Minibinder design against an archaeal N-acetyltransferase domain-containing protein

A tryptophan on a helix was the most distinctive residue of the site on this archaeal N-acetyltransferase domain-containing protein. Nearby lay other hydrophobic side chains, two glutamates and several polar residues. All structures, and all verdicts on whether a mutation helped, hurt or preserved binding, were computed rather than measured.

Target: MVLIRGLKWADMNQLVDNYYSYYDEVRSETPELGLVFYHSKPAFEYEVEWFSNIFKGVISGDVIGMVAEEDGKAIGFCDVHRVMPGYEVSHIGSLGIAIRKEYRGRGIGKMLMKKTIEQCKGNFEMLILGVFTGNQKAISLYEDMGFIEYGILHNAIKRGNKYFDEKRMYLTL

Starting binder: MEKAKQLILSLVKHPELKEGVEVRFAVTKQKVKDGEISTKEELKKVITAIARNTLTKEDAEQVIKSLN

Predicted structure:
Amino acid sequence: MVLIRGLKWADMNQLVDNYYSYYDEVRSETPELGLVFYHSKPAFEYEVEWFSNIFKGVISGDVIGMVAEEDGKAIGFCDVHRVMPGYEVSHIGSLGIAIRKEYRGRGIGKMLMKKTIEQCKGNFEMLILGVFTGNQKAISLYEDMGFIEYGILHNAIKRGNKYFDEKRMYLTL
Amino acid sequence: MEKAKQLILSLVKHPELKEGVEVRFAVTKQKVKDGEISTKEELKKVITAIARNTLTKEDAEQVIKSLN
């Protein structure tokens, strides 16, 4: 049974572990997924900084963070960050989503995105995201949720000697 | 590590960040126990990150100085 809920401090260790698993996955198996862009696996103090900044944003209202939980584990995370608070683009939120490999293909991504988008209404007027063009499963999910392509940046990511294109999509709330 | 935690807790002004201090130190302690953090320098970097992401700049520097 999967529960979709708001982010808690207690999620930090599991989300950091999830992030490391994504790093390993995209470097050894499926680079087209895009999930993590670091040249090397981040040291734990950088992951502490990353999580702390997300949670401070949740407190301030500039971030919406939603967790998919199964069996007491935070196995998926979806967040929306206000684009440049205090600027004329601050009505826009930038969305990211990731689910642990072993939990994919069960409709959890759709459940998690639906709840996250629901929480964004009244706080954001538009959501944007980027996705590697080779990540067809994620693209299909975003299209099912109503996201519309507005551009492709060719060679947006250089990973070793390989380049990846990034599709940019938006959803009007 | 406990001395740094208690100093941070004494300086934190936002109630919602107090829980976060407890959690971040608990995770760090487990990683030291498991050997994932194995040097004093690694531990100092993590405590520094906690302080800087919890406290004002001035208060965080107070904590960081106390680590030496």

In the 68-residue starting design, helix 2 lay along target W9, M12, F44 and I59, while helix 3 met target E45, E49 and S52. Each trial mutated the parent, meaning the best design so far. Mutations always refer to the binder.

Trial 1. D34N caused a large loss of predicted affinity. Binder D34, in helix 2, had no stable contact with the target, yet removing its charge left no reliable pose. The contacts did not explain this, and the parent was kept.

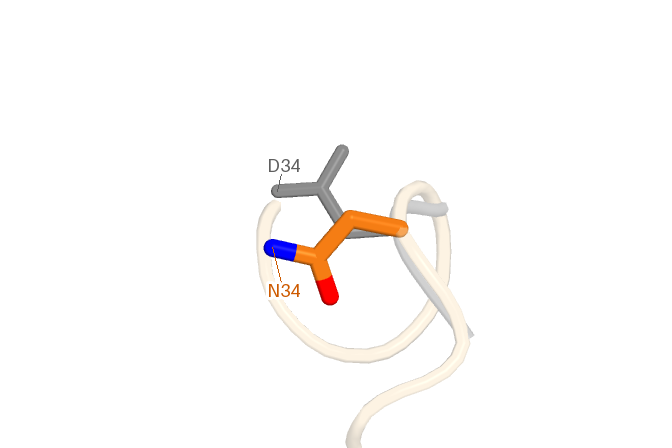
D34N, with no target residue close enough to draw; close-ups show old side chains in gray, new ones in orange and target residues in blue. Throughout, dashed lines are the polar contacts of just the one model drawn; the text counts only contacts that most of the models share.

Trial 2. The variant with V23Y, V27L, A49S and R52K was predicted to bind more strongly than the parent. The pose shifted. In helix 2, binder Y23 reached target M12 as well as W9, while binder L27 kept only F44 of the valine's partners, losing M12 and N13. In helix 3, binder S49 traded packing on target E45 for a hydrogen bond to E49, and the backbone of binder K52 bonded to target K56. Binder H14 and L17 gained contacts around target F55, K56 and I59, though binder E16 and R24 lost some at W9 and M12. No single mutation could be credited, and all four were carried forward.

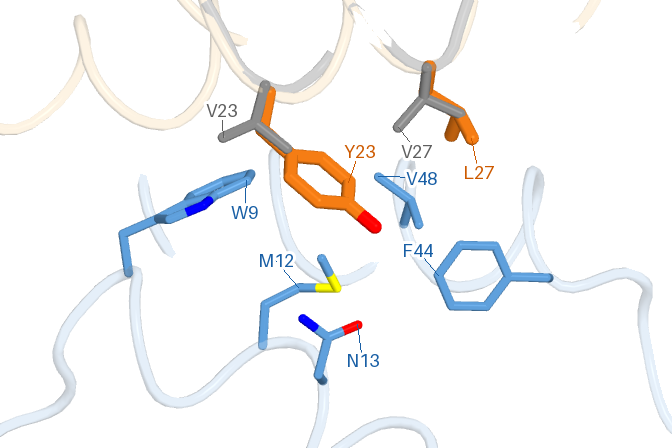
V23Y and V27L with target W9, M12, N13, F44 and V48.

Trial 3. Modeling suggested that E19M, G20A, Y23A and L55A together greatly loosened binding. Binder E19 and Y23 had rested on target W9, G20 had grazed it, and the backbone of loop residue L55 had bonded to target K56. The variant could not be placed reliably and was dropped. Losing the tyrosine ring was a plausible cause, though not an isolated one.

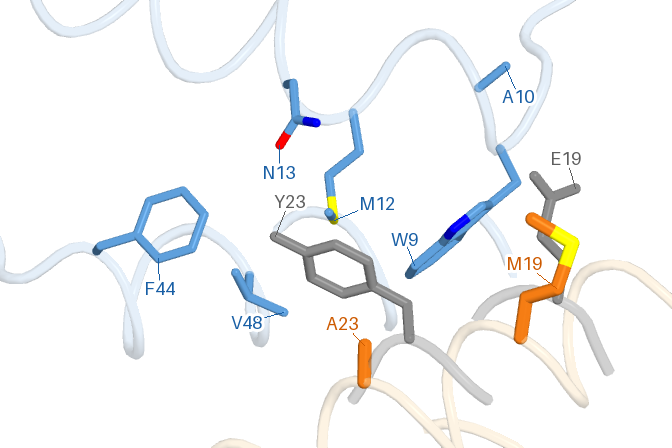
Y23A and E19M with target W9, A10, M12, N13, F44 and V48.

Trial 4. With K18R, predicted affinity was neither gained nor lost. Neither residue engaged the target from this helix 2 position, and the charge was conserved. Binder R24 picked up packing on target W9 without evident benefit, so the parent stayed.

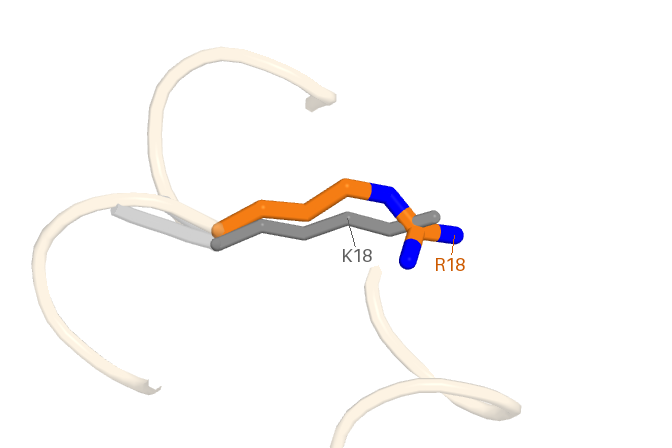
K18R, with no target residue close enough to draw.

Trial 5. The L17Y variant was predicted to bind far less strongly than the parent. Binder L17, in helix 2, had nestled against target F55, K56 and I59, whereas tyrosine gave no dependable pose. Its longer, rigid side chain probably fitted this patch poorly. Leucine was retained.

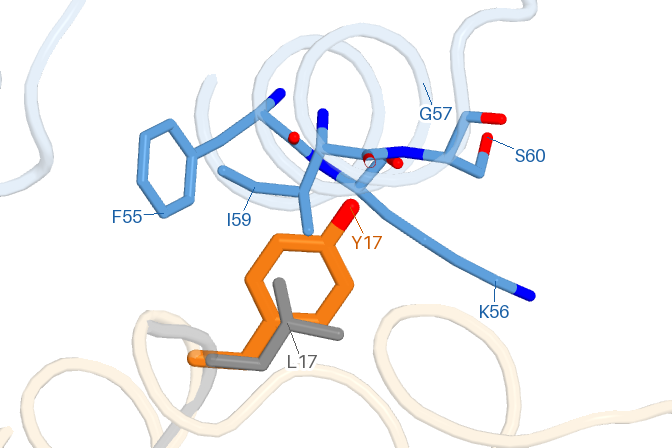
L17Y with target F55, K56, G57, I59 and S60.

Trial 6. The model indicated that Y23R sharply weakened binding. The binder's ring had covered target W9 and M12, and with arginine no convincing complex formed. A flexible, charged side chain was presumably a poor substitute on this nonpolar surface. The mutation was discarded.

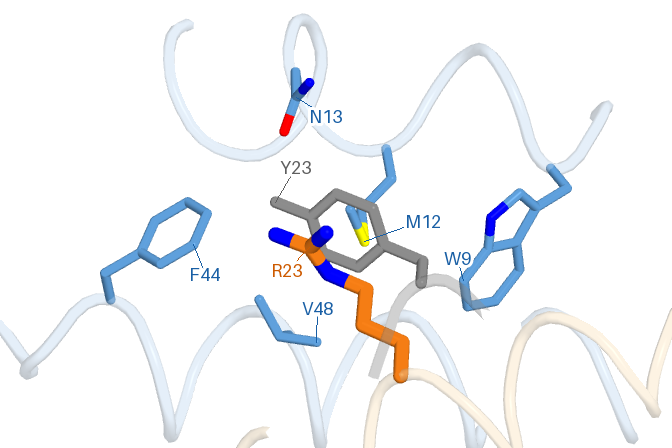
Y23R with target W9, M12, N13, F44 and V48.

Trial 7. As a result of L17I, E19K, R24I and K31A, much predicted affinity was lost. These helix 2 positions spanned the site: L17 had lain on target F55, K56 and I59, E19 on W9 and R24 on V48, while K31 had formed a salt bridge with E45. No reliable pose remained, and the blame could not be divided. None was kept.

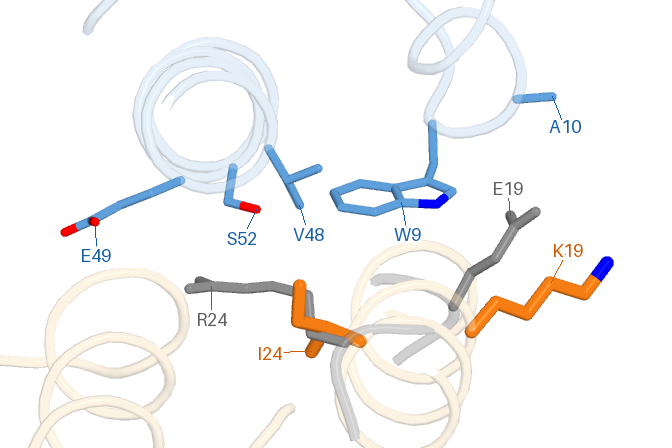
R24I and E19K with target W9, A10, V48, E49 and S52.

Trial 8. The Y23F variant seemed, by prediction, to bind about as strongly as the parent. Binder F23 still covered target W9 and M12 and also touched F44 and V48, while binder N53 gained a hydrogen bond to the backbone of target E49. The ring apparently mattered more than its hydroxyl. With no clear gain, tyrosine stayed.

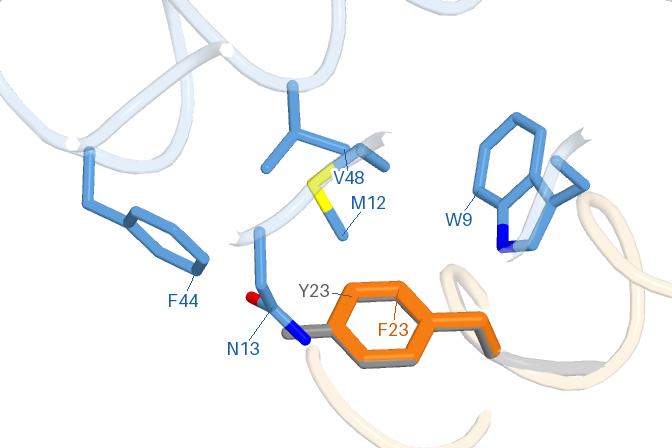
Y23F with target W9, M12, N13, F44 and V48.

Trial 9. The modeled complex suggested that E36D did not change binding. Binder E36, in a loop, had sat near the like charge of target E45. The shorter aspartate made no lasting contact, and binder R24 gained packing on target W9. Any repulsion relieved was probably minor, and the parent was kept.

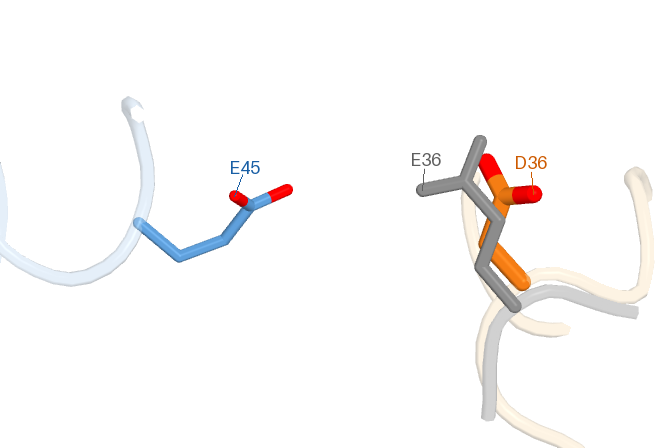
E36D with target E45.

Trial 10. As a result of K65E, predicted affinity was gained. Neither residue contacted the target from this helix 4 position. Elsewhere, binder E16 left target I59 and hydrogen-bonded to the backbone of W9, while binder R24 gained a salt bridge with target E49 and a hydrogen bond to S52. These bonds may have accounted for the gain, but how the charge reversal promoted them was unclear. This variant became the parent.

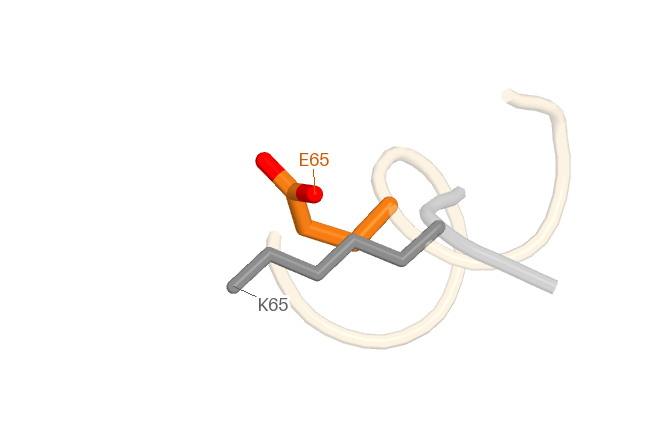
K65E, with no target residue close enough to draw.

Trial 11. The variant with R24K, K31L, S49F and L55F was expected to bind far more weakly than the parent. Binder R24 had bonded to target E49 and S52, K31 had paired with E45, S49 had brushed E49, and the backbone of L55 had bonded to K56. No trustworthy pose emerged, and the set was dropped. Trading charged and polar groups for hydrophobic ones beside two target glutamates may have contributed.

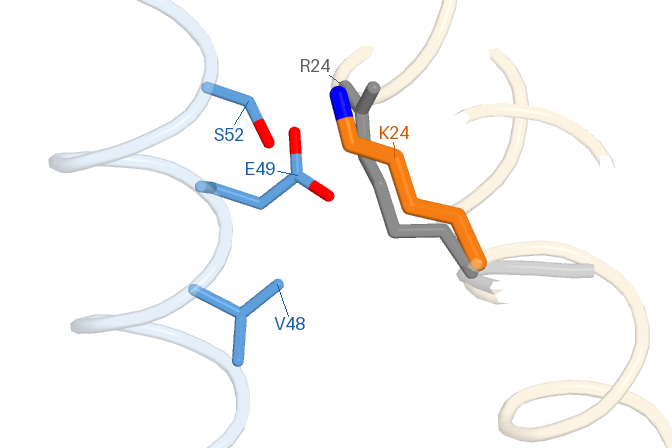
R24K with target V48, E49 and S52.

Trial 12. Modeling suggested that L17I, G20E, Y23M and N53D greatly loosened binding. Binder L17 had touched target F55 and I59, G20 and Y23 had faced W9, and N53 in helix 3 had hydrogen-bonded to E49. The variant had no reliable placement and was set aside. The lost ring, crowding at position 20 or an aspartate facing target E49 could each have been responsible.

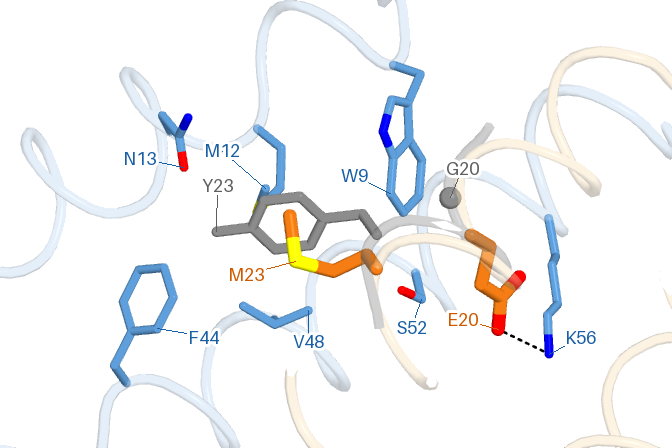
Y23M and G20E with target W9, M12, N13, F44, V48, S52 and K56.

Trial 13. E16W, K31H, K52W and N53S together brought a large drop in predicted affinity. A pose survived, but binder W16 lay on target F55 and I59 without the hydrogen bond to W9. Binder H31 touched target E45 without a salt bridge, and binder S53 kept its packing but lost the bond to target E49. Binder W52 preserved the backbone bond to target K56. Packing apparently could not replace the lost polar bonds, though no mutation was isolated. The parent stayed.

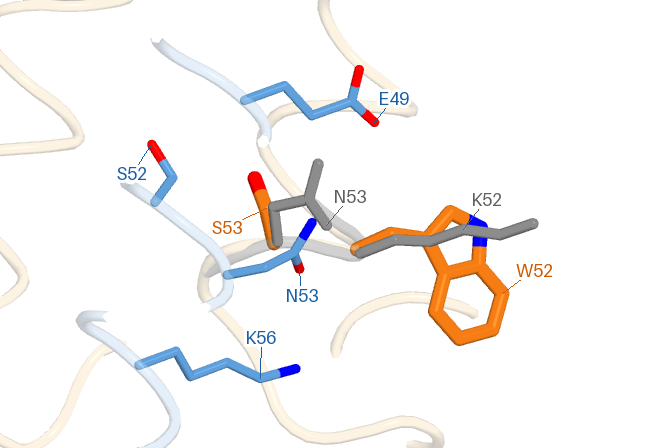
N53S and K52W with target E49, S52, N53 and K56.

Trial 14. Y23F, now in the K65E background, was again predicted to bind about as strongly as the parent. The binder's phenylalanine once more added target F44 and V48 to W9 and M12, so wider contact did not itself bring a gain. Tyrosine was retained.

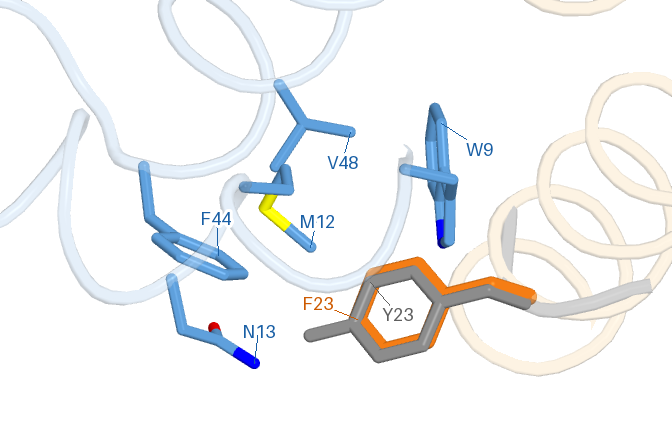
Y23F with target W9, M12, N13, F44 and V48.

Trial 15. The modeled complex suggested that K52D loosened binding. The backbone bond from this helix 3 position to target K56 persisted, but binder E16 lost its bond to target W9, and binder R24 lost its bonds to E49 and S52. A new bond from binder N53 to the backbone of target E49 did not compensate. The effect seemed indirect, and lysine stayed.

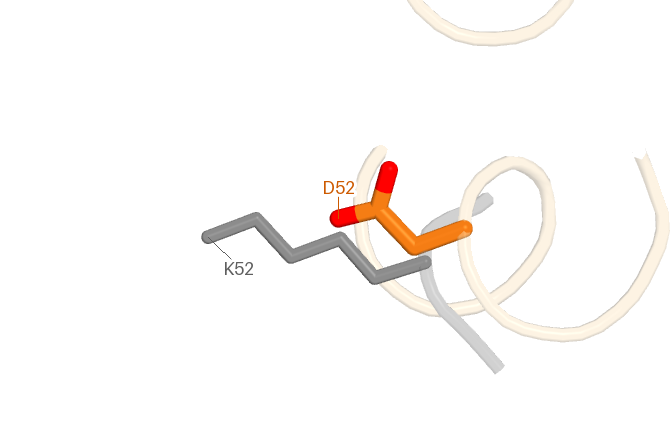
K52D, with no target residue close enough to draw.

Trial 16. With Y23N, a great deal of predicted affinity was lost. No dependable pose remained, probably because a small polar amide could not cover target W9 and M12 as the binder's aromatic rings had. The mutation was discarded.

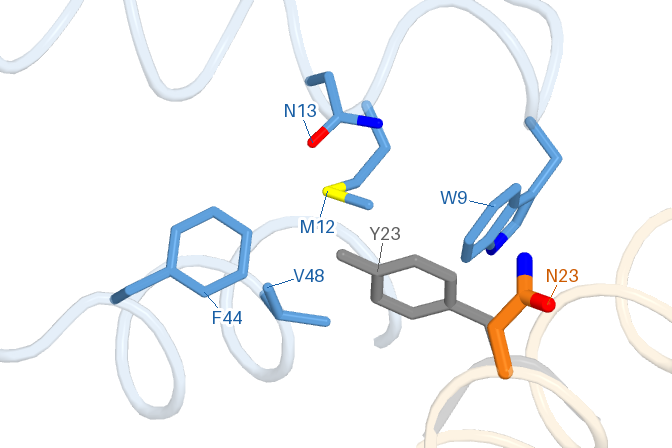
Y23N with target W9, M12, N13, F44 and V48.

Trial 17. The variant with H14V, E16H, K31V and S49I was predicted to bind far less strongly than the parent. Binder H14, in a loop, had rested on target I59, E16 had bonded to W9, K31 had paired with E45, and S49 had skimmed E49. The variant could not be placed reliably and was dropped. Removing two charged anchors was a possible, unproven cause.

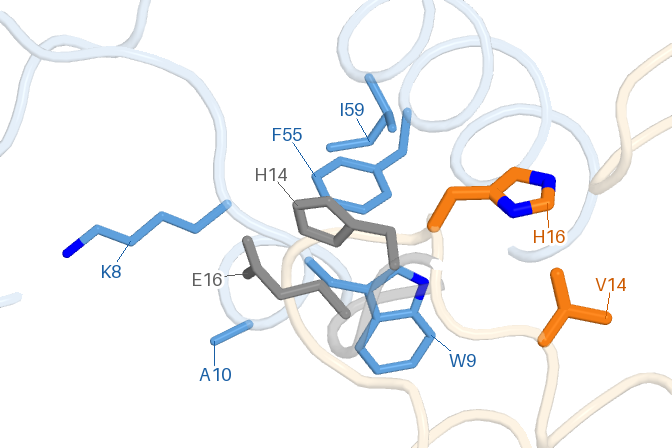
E16H and H14V with target K8, W9, A10, F55 and I59.

The best design came from trial 10 and carried V23Y, V27L, A49S, R52K and K65E. Its interface was modeled with confidence, and its predicted binding was far better than that of the start.

Final binder: MEKAKQLILSLVKHPELKEGVEYRFALTKQKVKDGEISTKEELKKVITSIAKNTLTKEDAEQVIESLN

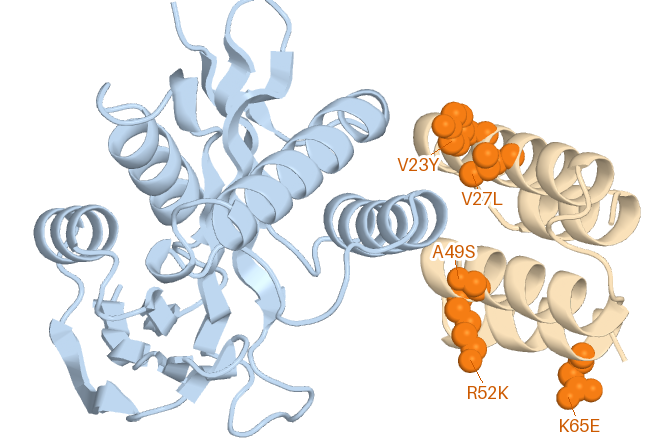
The final complex, with the target in pale blue, the binder in pale orange and side chains that differ from the start as orange spheres.

The predictions favored an aromatic ring at binder position 23 over target W9 and M12, with tyrosine and phenylalanine serving about equally. They favored leucine over tyrosine at binder position 17, against target F55 and I59. Binder L27 on target F44, H14 on I59 and E19 on W9 extended the packing.

The favored design also had polar anchors: binder E16 to the backbone of target W9, R24 to E49 and S52, K31 to E45, and N53 to E49. These were mutated only in groups, so their individual worth remained uncertain. The backbones of binder K52 and L55 held target K56, and glutamate was preferred to lysine at binder position 65 despite making no contact. The predictions argued against arginine or asparagine at binder position 23, tyrosine at 17, aspartate at 52, asparagine at 34 in the starting design, and removing several polar anchors at once.